The starting design is a 71-residue helical minibinder that lies against bacterial dihydrofolate reductase mainly through its third helix.

Target sequence: MSFSIIVATSKNGVIGVDNQLPWHLPQDLNYFKKQTTGKTVIMGRKTFESIGKPLPNRHNIILTRDQNYKPEGVTVFTDIHKLIASLSNNEEHMVMGGGEIYKLFLPFVDKIYQTLIDVELEGDTRFFVPENFKPVDEEIHKDGKINNSEGVQYSFNTLIRM

Starting design: MTQEEFEKIMEKMDEIKEELEKAGEYEAAEELLDIASNFAYDFVKRNPDADKPKASQFLRVMYLTTEPPSQ

A model of the two together, with the target as the first chain:
């Protein structure tokens, strides 16, 4: 019932290259921890493997088609509806990607936390906020350090399904 | 510094971070994240051939797996 997407995108919607982020923005990673600690985090197998271990102080759920995938410290589902049915309707559950997971969960999501980074990047995976989500909060910062650039603008945007 | 040397140093920083957390030194662990971030940024800035996605991945893992400070 209460699913939220949390995602960092470039200005042109890039979220990754070969399941790796093409930037480093520690303020975004700290924001991610703040928004997700104590909650459920839902991710795909490739995203989990890029991290390599469960995120502490969060209920880690992996959605994958591989029925033999059973890493320690996480809960695994192969059926999105069983995953959804297993979760409380009164709590916020955080969808953290990758791109295929965002697409699968989007019909059930009521809120998007988007970190929008003011750079244009090449990438093979993209995310764009749907038209029926409207911004309700924007926190702008101008102190990003990305690649060889300093003073890069980024914002923490909260958008709600209308 | 070579890419291989950089990666080994980043791995050691992550090991130290985990030991600090095990010892309850959460503020020191947070300070180490800042050092690692600046170190990686400077390496990428000075080395045109640096593997930027790999550098970002080390920092992403370190930040995401650091325990929140206790109350």
């Amino acid at each position: 019932m209460s699913f939220s997407i949390i995602v960092a995108t470039s200005k042109n919607g890039v979220i990754g290259v070969d399941n790796q982020l093409p930037w480093h923005l520690p303020q975004d990673l700290n924001y991610f921890k703040k928004q997700t600690t104590g909650k459920t985090v839902i991710m795909g197998r490739k995203t989990f493997e890029s991290i390599g271990k469960p995120l502490p102080n969060r209920h880690n759920i992996i959605l994958t088609r591989d029925q033999n995938y059973k890493p320690e410290g996480v809960t695994v589902f192969t059926d999105i509806h069983k995953l959804i049915a297993s979760l409380s309707n009164n709590e916020e559950h955080m969808v953290m990607g990758g791109g295929e997971i965002y697409k699968l969960f989007l019909p059930f999501v009521d809120k998007i936390y988007q970190t929008l980074i003011d750079v244009e990047l090449e990438g093979d995976t993209r995310f764009f906020v749907p038209e029926n989500f409207k911004p309700v909060d924007e926190e702008i910062h101008k102190d990003g350090k990305i690649n060889n650039s300093e003073g890069v603008q980024y914002s923490f945007n909260t958008l709600i399904r209308m | 510094m070579t890419q291989e040397e950089f990666e080994k140093i980043m791995e050691k920083m992550d090991e130290i971070k985990e030991e600090l957390e095990k010892a309850g030194e959460y503020e020191a662990a947070e300070e180490l994240l800042d050092i690692a971030s600046n170190f990686a940024y400077d390496f990428v800035k000075r080395n045109p051939d640096a593997d930027k996605p790999k550098a970002s991945q080390f920092l992403r893992v370190m930040y995401l797996t650091t325990e929140p400070p206790s109350q």

All structures and effects on binding described here are predictions from computer-modelled interfaces, not measurements.

On helix 3, the binder's L64 rests against target F32 and I51, while its Y63 covers target P26, L29 and N30. The binder's S56 and Q57 hydrogen-bond to the target backbone, and its R60 to target S50. From helices 1 and 2, binder E18, E30 and K45 form salt bridges with target K53, K33 and E150, respectively. Each candidate makes substitutions in the running best, initially this design, and is compared with it.

The first candidate, L64D, comes out behind in the prediction. The leucine sits against target F32 and I51, with its backbone hydrogen-bonded to target R58, whereas the aspartate version cannot be placed reliably. A charged group is probably costly among these nonpolar side chains. The starting design stays.

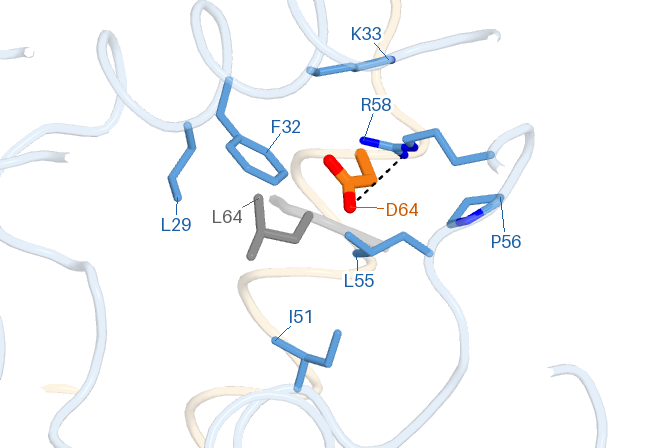
L64D near target F32, I51 and R58, with the old side chain gray, the new one orange and the target's residues blue. In every panel, a dashed line is a polar contact in that particular model; some don't hold up in repeat predictions, and the text doesn't count them.

P53I, early in helix 3, is predicted to boost binding and becomes the running best. Proline and isoleucine both lean on target Q20, and the salt bridge from binder K45 to target E150 disappears, so the contacts offer no clear reason. Isoleucine may supply more nonpolar surface, or let the helix settle differently.

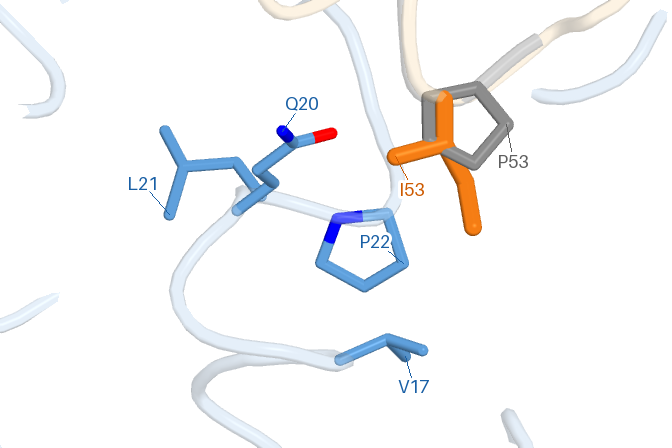
P53I beside target Q20, L21 and P22.

Combining S56T, Y63N and L64A on helix 3 puts the next candidate far behind in the prediction, with no dependable pose. Binder S56 had hydrogen-bonded to the backbone of target L21 and W23, while Y63 and L64 covered the surface around target L29 and F32. Shrinking both large side chains plausibly leaves that surface bare, though the blame cannot be divided.

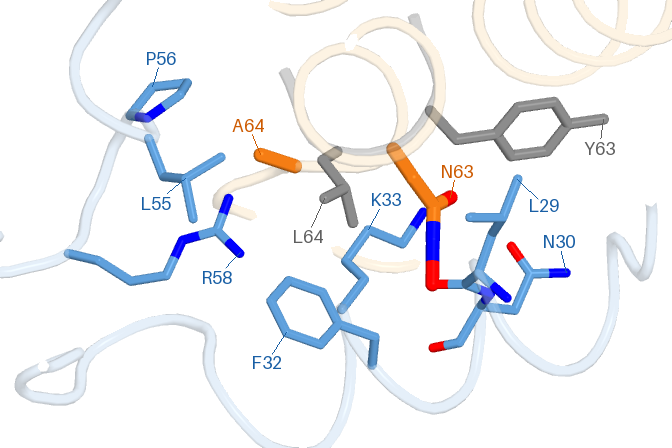
Y63N and L64A near target L29, N30, F32 and K33.

A candidate carrying A40S, V44L, K52I and R60M comes out ahead in the prediction, and all four are carried forward. On helix 2, positions 40 and 44 previously made little contact; now the serine hydrogen-bonds to target H24 and the leucine rests against it. On helix 3, I52 reaches target N147, where lysine had no stable partner. M60 trades arginine's hydrogen bond to target S50 for packing against target L21, L29 and S50, a largely nonpolar site that should suit methionine. The salt bridge from binder K45 also returns. Any of these changes could contribute.

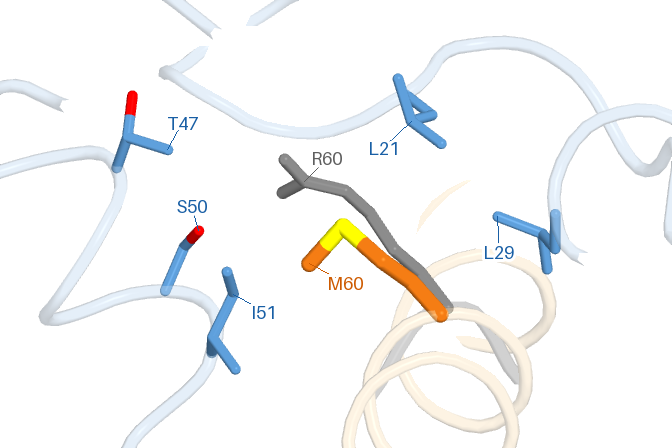
R60M among target L21, L29, S50 and I51.

Y41T, M62L and E67V together are predicted to boost binding, giving a new running best. On helix 2, threonine gives up tyrosine's packing on target K145 and its hydrogen bond to target E150. Position 62 has no lasting contact either way, and valine in the binder's tail meets target P56 as glutamate did. Nearby packing shifts: binder L59 gains target P26, for example, while Y63 loses it. The contacts leave the gain unexplained, although valine may be a better match for a proline ring.

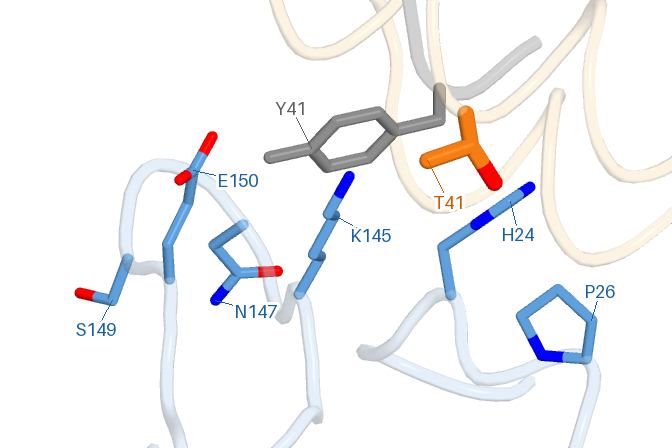
Y41T near target H24, P26, K145 and E150.

With E30D, I52T, Y63Q and T66W, the design falls far behind in the prediction and has no convincing placement. Binder E30 had paired with target K33, I52 had touched target W23 and N147, and Y63 had lain over target L29 and N30. Smaller replacements may weaken these contacts, while tryptophan adds bulk at a tail position that only grazed the target. The effects cannot be separated.

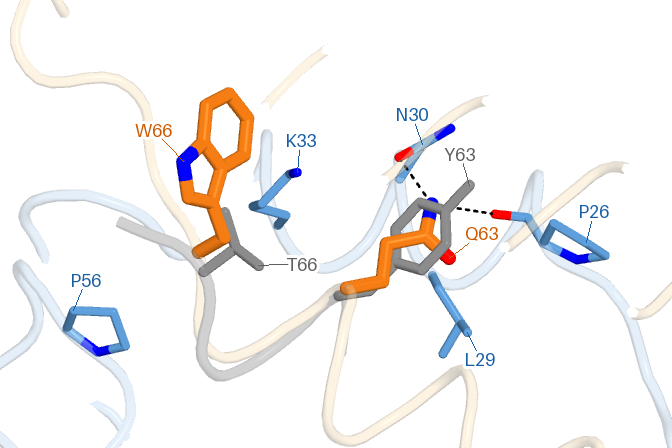
Y63Q and T66W near target L29, N30, K33 and P56.

D14N, I53V, L64H and P68A are predicted to diminish binding greatly. Histidine keeps leucine's contacts with target F32, I51 and L55, but puts a polar ring among them. In the tail, alanine only brushes target K33, T37 and N57, where proline had packed, and no longer meets target P56. V53 still touches target Q20, and N14 loses a faint contact with target K53. Poorer fit at positions 64 and 68 is a plausible cause.

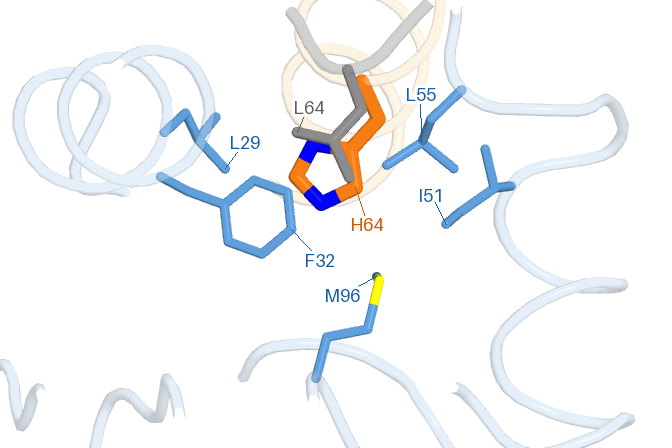
L64H among target L29, F32, I51 and L55.

The set E30Q, V61I and L64N comes out well behind in the prediction. Neutral glutamine cannot keep the salt bridge to target K33. I61 contacts target I51 as valine did, but N64 loses that residue and sets an amide against target F32 and L55. Binder P68 also parts from target N57. Both the missing charge pair and the polar group in a nonpolar site may matter.

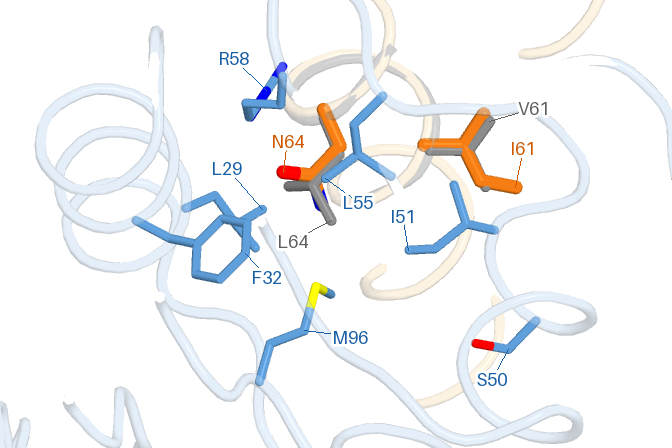
L64N and V61I near target F32, I51 and L55.

Next come L59F, Y63F, T65S and P68Y, which are predicted to diminish binding sharply and yield no reliable pose. Binder L59 had fitted against target H24 and P26, and P68 against target K33, T37, P56 and N57, so aromatic rings may crowd these spots. The other two substitutions remove a hydroxyl from the side chain over target L29 and N30, and a methyl from the one on target K53. No single cause emerges.

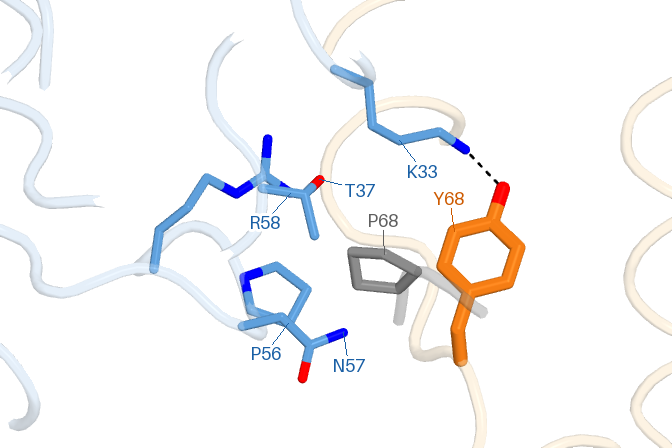
P68Y near target K33, T37, P56 and N57.

L44Y, Q57T, L59S and L64M also leave the design far behind in the prediction, its position on the target uncertain. Binder L44 and L59 had both touched target H24, and one grows while the other shrinks and turns polar. Threonine may be too short for glutamine's hydrogen bond to the backbone of target S50. Methionine keeps position 64 nonpolar, but its own effect is hidden among the others.

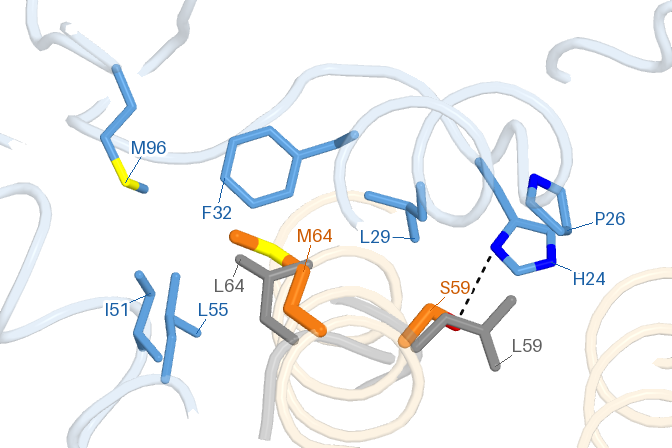
L64M and L59S near target H24, P26, F32 and I51.

For S40Y, S56N, T65E and V67I, the prediction is a large drop in binding, with no trustworthy pose. The two binder serines had hydrogen-bonded to target H24 and to the backbone of target W23, and larger side chains may not fit such close approaches. Positions 65 and 67 had rested on target K53 and P56. Whatever attraction glutamate offers that lysine does not rescue the combination.

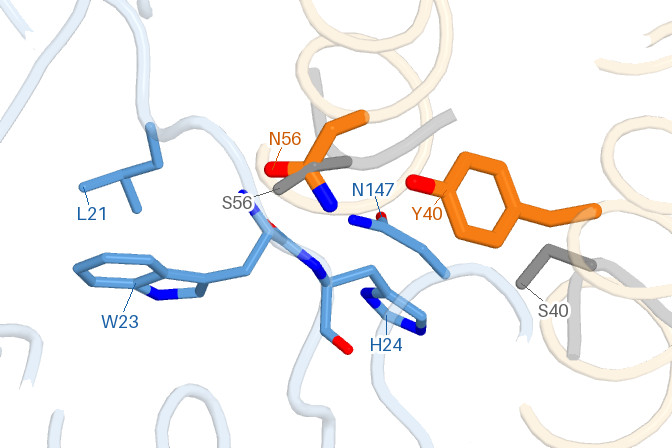
S56N and S40Y beside target L21, W23 and H24.

Q57H, on helix 3, comes out about level in the prediction. Histidine preserves glutamine's hydrogen bond to the backbone of target S50 and adds some packing there, suggesting that either side chain can serve as the donor. The running best keeps glutamine.

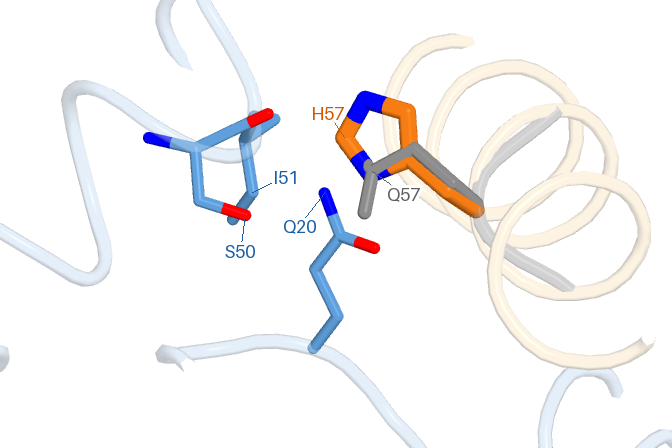
Q57H near target Q20, S50 and I51.

A candidate with E18P, M60E, V67T and P68G is predicted to diminish binding substantially. Proline removes the salt bridge to target K53 and may distort helix 1. E60 loses methionine's contact with target I51 and places a charge against target L21 and L29, while G68 gives up proline's packing. T67 keeps target P56 and gains a backbone hydrogen bond to target N57, and binder K17 no longer sits close to the like charge of target K53. These gains appear too small to offset the losses.

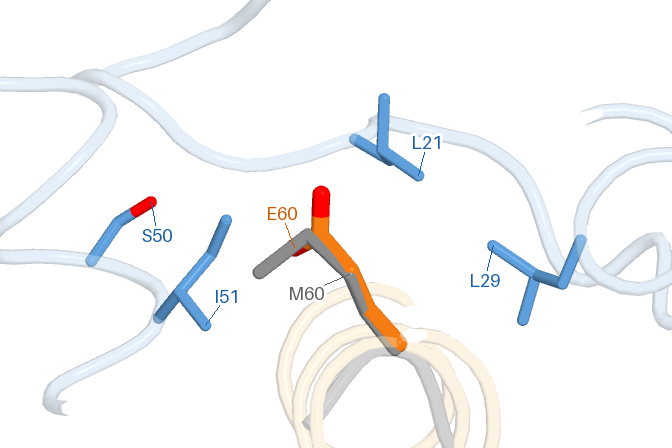
M60E among target L21, L29, S50 and I51.

L33Y, L59M, Y63M and L64R come out far behind in the prediction, without a credible pose. Binder L33 on helix 2 had only skimmed target K33, but the other three formed a strip of packing from target H24 across L29 to F32 and L55. Arginine brings a charge into that nonpolar patch, close to the positive target R58, making it a likely but unproven culprit.

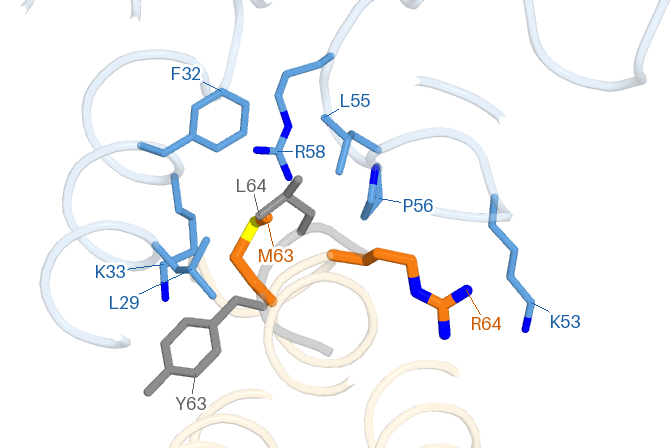
L64R and Y63M near target L29, F32, L55 and R58.

L64I on its own is predicted to diminish binding. Isoleucine retains the packing on target F32, I51 and L55 and the backbone hydrogen bond to target R58, so the contacts show no cause. Because it branches closer to the backbone, it may fit the site or the helix less well. Shape seems to matter here as well as hydrophobicity.

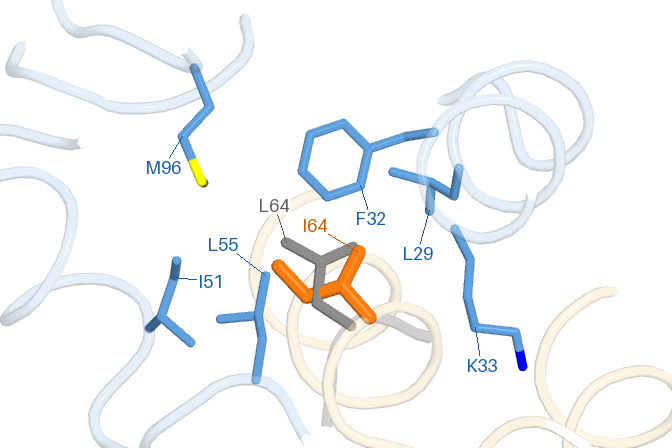
L64I among target F32, I51 and L55.

The combination E27R, S37A and P69L comes out ahead in the prediction and becomes the running best. Position 27 on helix 2 and position 69 in the tail have no consistent target contact before or after. A37 rests on target P26, as serine did. With the contacts unchanged, the reason is uncertain, though alanine favors a helix and may better suit the nonpolar proline ring.

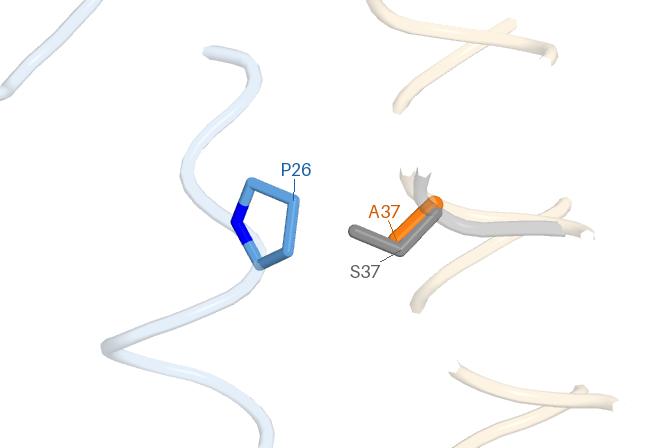
S37A beside target P26.

I52H, I53S and P68E are predicted to diminish binding, so the running best stands. H52 loses isoleucine's packing on target W23 and only grazes target N147. S53 stays on target Q20 and hydrogen-bonds to the backbone of target L21, while E68 forms a salt bridge with target K33 but leaves target P56 and N57. Elsewhere, binder T41 and Q57 gain hydrogen bonds and S40 loses its packing on target H24. The new polar contacts apparently do not repay the lost packing.

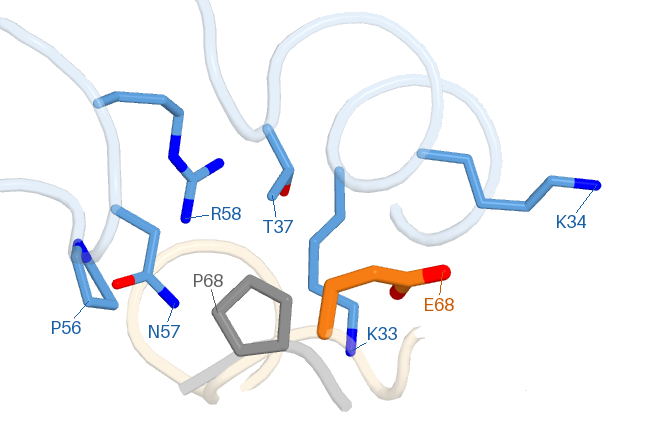
P68E near target K33, K34, T37 and P56.

The best design overall carries E27R, S37A, A40S, Y41T, V44L, K52I, P53I, R60M, M62L, E67V and P69L. It comes out far ahead of the start in the prediction, with a confidently modelled interface.

Final design: MTQEEFEKIMEKMDEIKEELEKAGEYRAAEELLDIAANFSTDFLKRNPDADIIKASQFLMVLYLTTVPLSQ

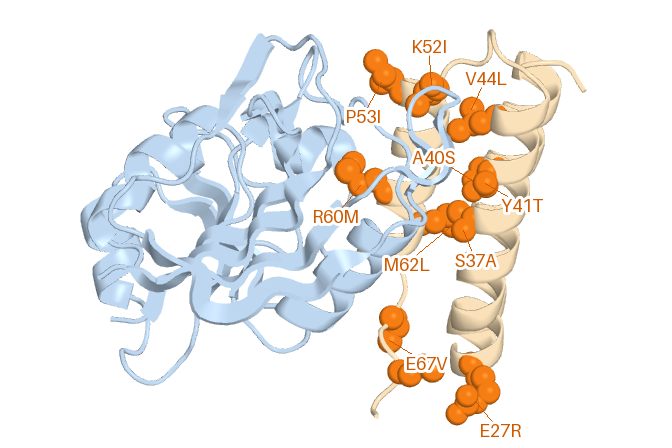
The whole final complex, with the target pale blue, the binder pale orange and the side chains that differ from the start as orange spheres.

For this target, the predictions favor a largely nonpolar face on helix 3. Binder position 64 has the clearest preference: leucine, against target F32, I51 and L55, does better than aspartate or even isoleucine. Isoleucine at 53 likewise beats proline beside target Q20. On weaker evidence, from grouped substitutions, the favored face has I52 by target W23, L59 on target H24 and P26, M60 against target L29 and I51, and Y63 over target L29 and N30.

Around that face, the predictions favor small binder residues at 37, 40 and 56, with the two serines supplying hydrogen bonds, and leucine at 44 against target H24. Position 57 takes glutamine or histidine to reach the backbone of target S50. In the tail, V67 and P68 cover target P56, and at the rim, binder E18, E30 and K45 pair with target K53, K33 and E150. The modelled outcomes argue against charged or polar side chains at 60 and 64, shrinking Y63, crowding the small serines, and trading close packing for extra polar contacts.